# Editing a minibinder against NatR

Our target is the HTH LytTR-type domain of the transcriptional regulatory protein NatR from Bacillus subtilis.

Target sequence: ILIKQKSEMHVLQKKDIIFAERTGRSTTIVTTAEEVQTYQTLNDIKGDLPEKDFLRSHRSFIINIHYIKHFSAYTKHSFTVSFEGTSKKAMITKQQLDYFQNYYF

Starting binder: MSELEEYLEELKRVANADSTADEIAEAALGGAMLLVRKGKKEKSEKARELYREIFDIIMKLVDGNANDEEARKLLREIIDKLEEIKRQ

Co-folded model of the target and the binder:
Amino acid sequence: ILIKQKSEMHVLQKKDIIFAERTGRSTTIVTTAEEVQTYQTLNDIKGDLPEKDFLRSHRSFIINIHYIKHFSAYTKHSFTVSFEGTSKKAMITKQQLDYFQNYYF
Amino acid sequence: MSELEEYLEELKRVANADSTADEIAEAALGGAMLLVRKGKKEKSEKARELYREIFDIIMKLVDGNANDEEARKLLREIIDKLEEIKRQ
């Protein structure tokens, strides 16, 4: 996948992507080796990722299901997601967690 | 000790304590991804259905509608199904 960074392009291997987070006008892509920031939206990035491997878990997150370690309660309607390969966490809504059961069993 | 046996033993510990519905839900949720991974690799349809049933019970627990007594019954159902999987 090609990630645009102003005047440069950054090549990331899809299998190495753990999750992406949108914070303000920036998206951070966390991989096994590095973090890459871009102005591309999560919708832009999701369009380039295999649907079988990546879930839009939350309005601010895309997660790679193959790296998920644990879900933990956070609020009534959301859970934190921990991963293999990073200490950073993402979020999943209760609705997406219900969907995850039906889609990945 | 396998990951599945570790999960089962943790659930038994929680079941033997005076655990609240919230504590039970959190403990059960801790193994959700383990169940997904084991269920996907399982070739026995009977065993796969047991994994799905356990995940359904976890979702009932995390819905937050069960009182402490109801949560304990649901936890015992999970434990019974995990023990059935072990006998496979």

Every structure and binding effect here is computed rather than measured, so any of them may be mistaken.

## Round 1: p.Lys40Ile and p.Phe55Gln

We begin with binder Lys40, in helix 2, which grazes target Tyr104, and Phe55, in helix 3, which rests against target Gln101 and Phe105.

The pair is predicted to weaken binding, so the starting binder remains our working design. There is no reliable model of this complex, though losing an aromatic ring beside target Phe105 is a plausible cost.

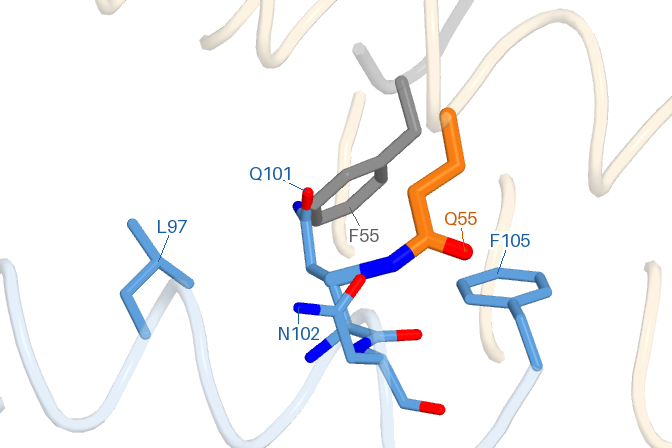
Here is p.Phe55Gln near target Gln101 and Phe105, with the old side chain gray, the new one orange and target residues blue. Throughout, dashed lines are the polar contacts of just the one model drawn; the description keeps to bonds found in a majority of the models.

## Round 2: p.Glu26Asn, p.Ala32Gly and p.Ala66Leu

On binder helix 2, Glu26 brushes target Ser72 and Ala73, and Ala32 just reaches target Phe71. Ala66, in a loop, has no lasting contact.

The computed result is essentially a tie, and we keep none of these edits. Asn26 hydrogen-bonds to the backbone of target Ala73, but Gly32 makes no stable contact and binder Val36 loses target Phe100. Small gains and losses may cancel.

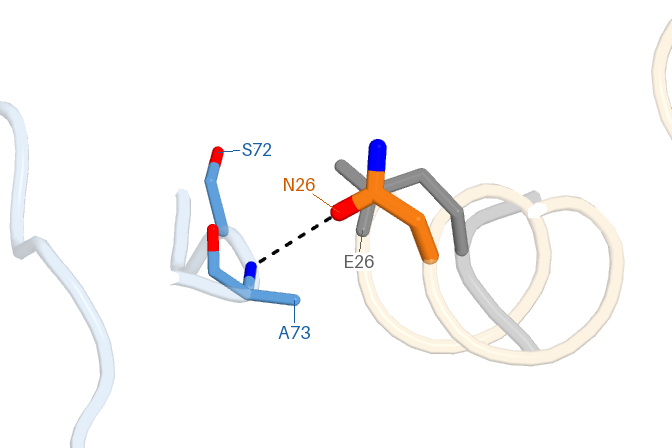
The p.Glu26Asn edit appears beside target Ser72 and Ala73.

## Round 3: p.Arg37Tyr

Now take binder Arg37, in helix 2, which lightly touches target Ile68.

Predicted binding hardly moves, so arginine stays. The tyrosine does hydrogen-bond to the target backbone at Ile65, His66 and Ile68. However, binder Asp63 now lies near target Asp98, and repulsion between them might offset the gain.

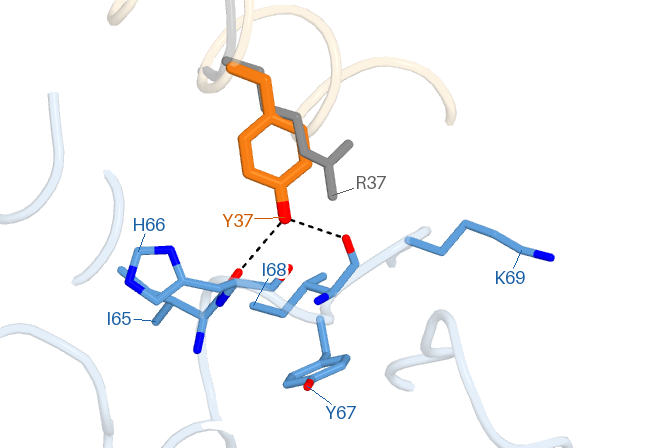
Target residues Ile65 through Lys69 are drawn with p.Arg37Tyr.

## Round 4: p.Glu26Asp, p.Met33Ala and p.Glu42Ser

Binder Met33, in helix 2, nestles against target Ile68, Phe71 and Phe100. Glu26 skims target Ser72 and Ala73, while loop residue Glu42 has no regular partner.

In silico, this variant performs about as well as the working design, which we retain. You might expect a penalty for trimming methionine away from a hydrophobic patch. With no dependable structure, we cannot explain why none appears.

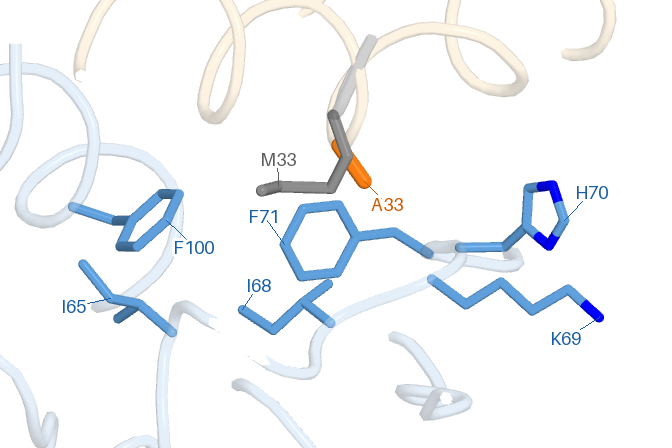
We see p.Met33Ala with target Ile68, Phe71 and Phe100.

## Round 5: p.Lys40Tyr, p.Arg52Phe and p.Phe55Leu

From binder helix 3, Arg52 and Phe55 both lean on target Phe105, with Phe55 also meeting Gln101. Binder Lys40 sits at the fringe of target Tyr104.

The combination is computed to be unfavorable, and we drop it. Its placement on the target is uncertain. As in round 1, position 55 loses its ring, but either companion edit could be responsible.

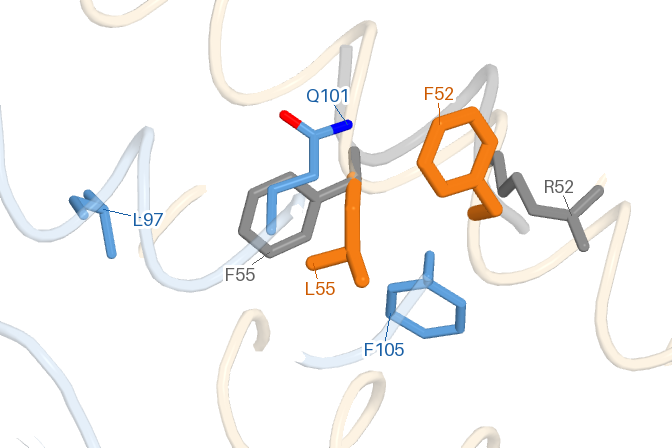
Both p.Phe55Leu and p.Arg52Phe are shown near target Leu97, Gln101 and Phe105.

## Round 6: p.Glu26His, p.Met33Trp and p.Phe55Tyr

Recall that binder Met33 meets target Ile68, Phe71 and Phe100, Phe55 meets target Gln101 and Phe105, and Glu26 only grazes target Ser72 and Ala73.

This trio outperforms in silico and becomes the working design. Trp33 keeps methionine's partners and adds target Ile65. Tyr55 extends to target Leu97 and Phe100 and hydrogen-bonds to the Leu97 backbone, while His26 has no persistent contact. Broader hydrophobic coverage probably helps, though we cannot divide the credit.

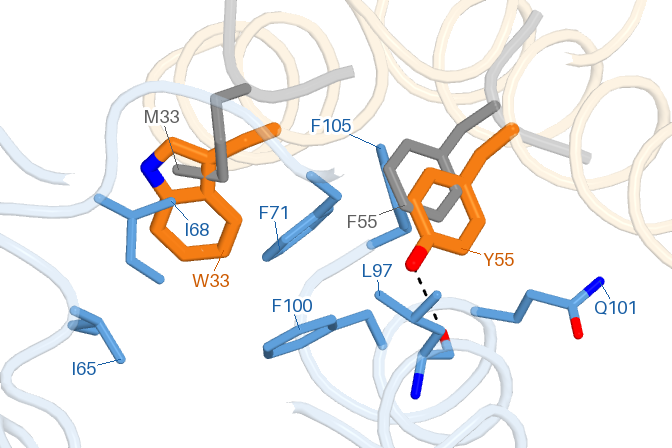
Target Ile65, Phe71, Leu97 and Phe100 accompany p.Met33Trp and p.Phe55Tyr.

## Round 7: p.Trp33Gly, p.Arg52Gln and p.Tyr55Phe

Binder Trp33 covers target Ile65, Ile68, Phe71 and Phe100. Arg52 touches target Phe105, and Tyr55 spans target Leu97, Phe100, Gln101 and Phe105.

These edits are predicted to weaken binding sharply, and we discard them. No trustworthy structure emerges, so we reason from chemistry. Glycine removes a large hydrophobic surface and tends to destabilize helices, which makes it a suspect, although the other edits may contribute.

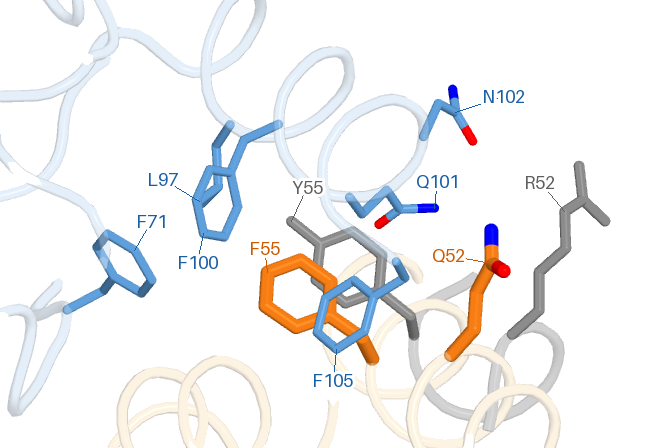
This view shows p.Tyr55Phe and p.Arg52Gln with target Leu97, Gln101 and Phe105.

## Round 8: p.Trp33Met, p.Val36Tyr and p.Tyr55Phe

Binder Val36, in helix 2, currently touches target Tyr104 and Phe105. Trp33 still occupies the patch around target Ile68, and Tyr55 bonds to the backbone of target Leu97.

The set is computed to be favorable, and we carry it forward. Tyr36 contacts target Phe100, Tyr104 and Phe105, an aromatic cluster that should suit another ring. Met33 lies against target Ile68, Lys69, Phe71 and Phe100, and Phe55 gives up the hydrogen bond. Notice that positions 33 and 55 have their original residues back, so Trp33 and Tyr55 appear dispensable with Tyr36 present.

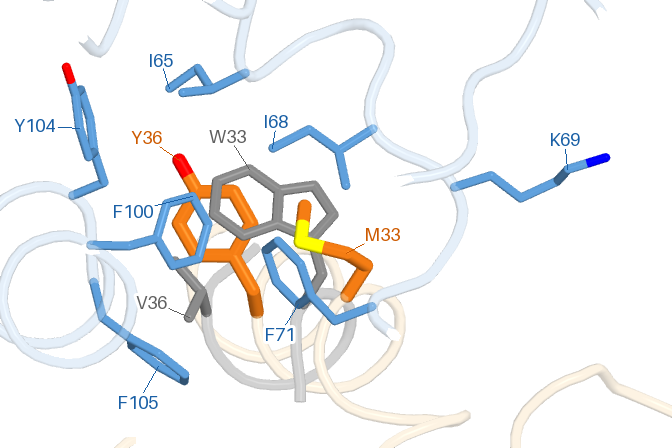
Here p.Trp33Met and p.Val36Tyr appear with target Ile68, Phe100, Tyr104 and Phe105.

## Round 9: p.Asp18Pro, p.His26Glu and p.Tyr36Val

Neither the binder's loop residue Asp18 nor His26 holds a stable contact, whereas Tyr36 sits against target Phe100, Tyr104 and Phe105.

The variant underperforms badly in silico, so the working design stands. Val36 reaches the same partners, but binder Phe55 loses target Phe100, and binder Met59 and Val62 lose target Lys94. Valine may fill the site less completely. Pro18 and Glu26 stay off the target, yet could matter indirectly.

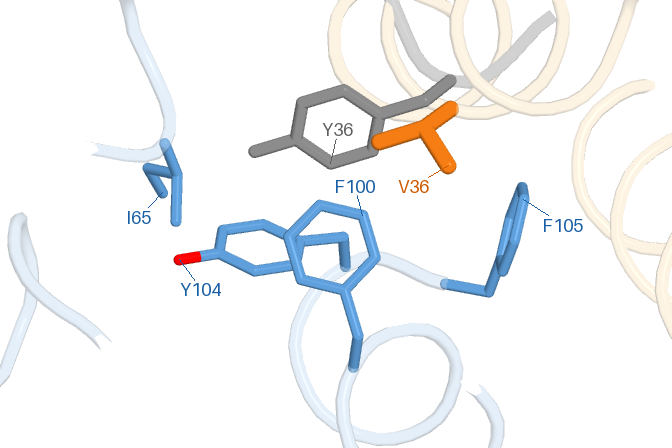
The p.Tyr36Val edit is drawn with target Phe100, Tyr104 and Phe105.

## Round 10: p.Val62Leu

Let's move to helix 3, where binder Val62 contacts target Phe79 and Lys94.

Leucine is predicted to strengthen binding, and it joins the working design. Its partners are unchanged, while binder His26 now settles against target Ala73. The longer side chain presumably fits more snugly against the phenyl ring and the hydrocarbon stretch of the lysine.

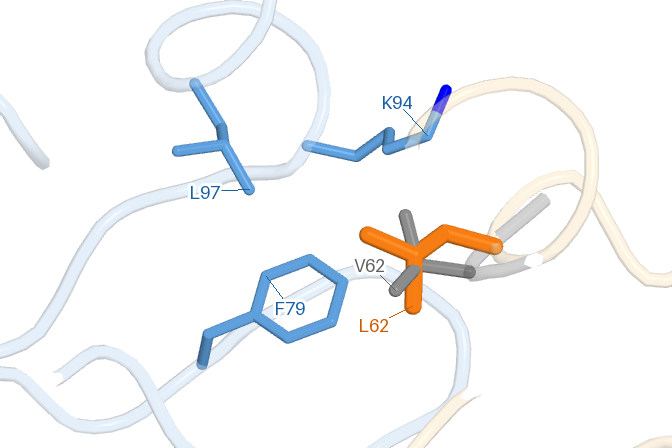
Target Phe79, Lys94 and Leu97 are shown around p.Val62Leu.

## Round 11: p.His26Glu, p.Met33Ser and p.Phe55Trp

Binder His26 touches target Ala73, and Met33 touches target Ile68, Lys69, Phe71 and Phe100. Phe55 lies against target Phe100, Gln101 and Phe105.

Together the edits are computed to be unfavorable, and we leave them behind. Trp55 adds target Phe71 and Leu97, but Glu26 lets go of Ala73. Ser33 hydrogen-bonds to the backbone of target Lys69 while packing only against Phe71. Lost hydrophobic contact may contribute, although alanine was tolerated at 33 in round 4, so serine's polarity or tryptophan's bulk could matter more.

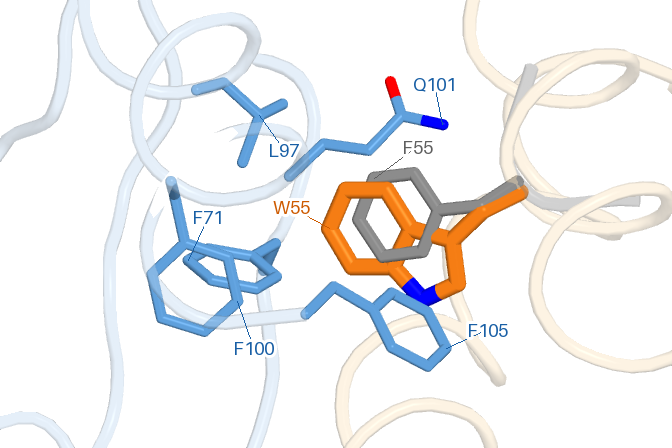
We see p.Phe55Trp among target Phe71, Leu97, Phe100, Gln101 and Phe105.

## Round 12: p.Ala32Tyr and p.Gly39Tyr

Back on binder helix 2, Ala32 scarcely reaches target Phe71, and Gly39 just brushes target Phe105.

The pair outperforms the working design in silico and replaces it. Tyr32 lies against target Phe71, Leu97, Phe100 and Phe105 and hydrogen-bonds to Gln101, while Tyr39 meets target Phe105. Binder Tyr36 and Lys40 gain hydrogen bonds to the backbone of target Tyr104, though Arg52 loses target Phe105. The rings seem to fill unused space, but neither is tested alone.

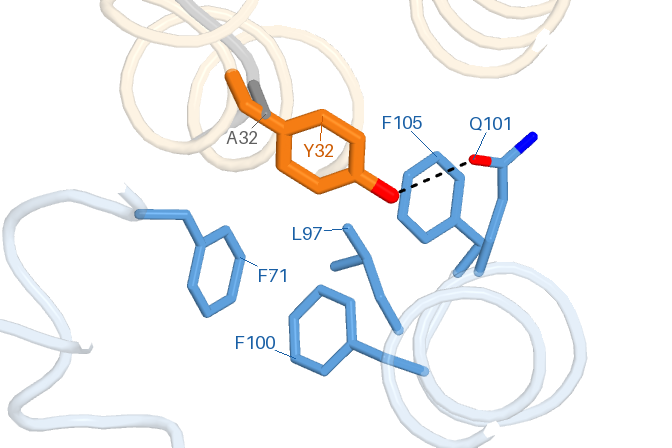
The view shows p.Ala32Tyr with target Phe71, Leu97, Phe100, Gln101 and Phe105.

## Round 13: p.Lys38Arg

Binder Lys38 is also in helix 2, with no sustained target contact.

The swap is computed to be roughly neutral, and lysine stays. Arginine finds no partner either, probably because this position faces away from the interface.

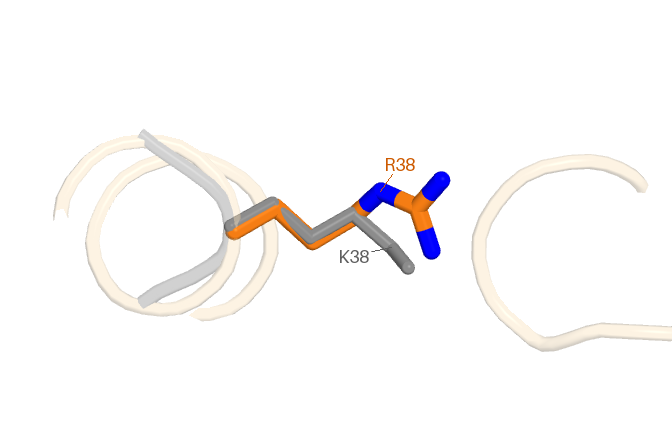
The p.Lys38Arg edit has no target residue near enough to draw.

## Round 14: p.Asp80Glu

Over in helix 4, binder Asp80 has no consistent partner on the target.

Predicted binding is about the same, so we keep aspartate. Glutamate preserves the charge and likewise stays out of contact, which likely explains the result.

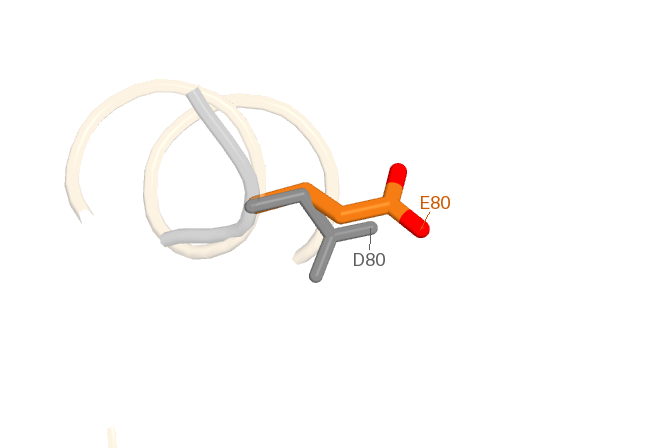
Here is p.Asp80Glu, with no target residue within drawing range.

## Round 15: p.Tyr36Met

Binder Tyr36 rests against target Phe100, Tyr104 and Phe105 and hydrogen-bonds to the Tyr104 backbone.

Methionine is predicted to weaken binding greatly, and tyrosine stays. Met36 retains only target Phe105, and binder Tyr32 loses target Leu97 and Phe105. Because this edit comes alone, it suggests that a flexible hydrophobic chain cannot replace tyrosine here. It does not separate the ring's role from the hydroxyl's.

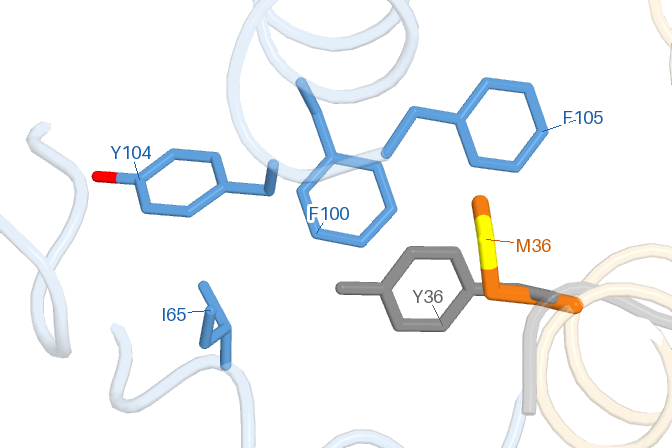
Target Phe100, Tyr104 and Phe105 appear beside p.Tyr36Met.

## What the predictions favor

Our best design comes from round 12 and far outperforms the start in silico, with a confidently modelled interface. It carries p.Glu26His, p.Ala32Tyr, p.Val36Tyr, p.Gly39Tyr and p.Val62Leu.

Final binder: MSELEEYLEELKRVANADSTADEIAHAALGGYMLLYRKYKKEKSEKARELYREIFDIIMKLLDGNANDEEARKLLREIIDKLEEIKRQ

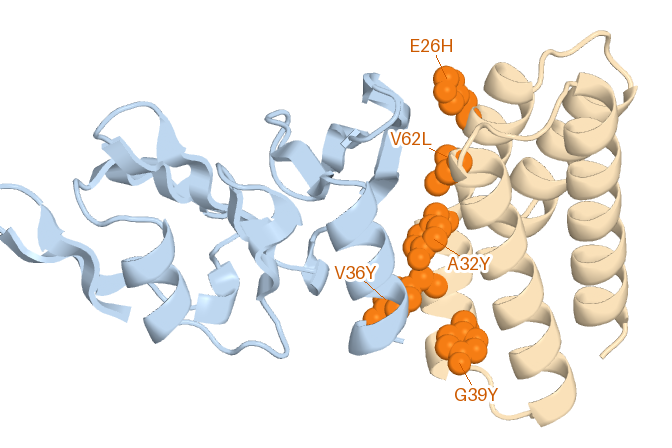
The whole final complex shows the target in pale blue, the binder in pale orange and side chains that differ from the start as orange spheres.

So what should you take away? The predictions favor aromatic side chains on binder helix 2, facing target Phe71, Phe100, Tyr104 and Phe105. Tyrosine at 36 has the clearest support, and tyrosines at 32 and 39 help as a pair. On helix 3, leucine is favored over valine at 62, beside target Phe79 and Lys94. Every working design has methionine or tryptophan at 33 and phenylalanine or tyrosine at 55, although neither position is tested alone.

In the model, binder Leu29 and Met59 extend the hydrophobic surface, Asp56 hydrogen-bonds to target Gln101, and Asp63 forms a salt bridge with target Lys94, but no edit probes them. Binder Arg37 and Lys40 add bonds to the target backbone.

The predictions argue against giving up Tyr36 and, more tentatively, against glycine or serine at 33 and glutamine, leucine or tryptophan at 55. They offer little reward for conservative swaps away from the interface, and an added hydrogen bond does not by itself guarantee a computed gain.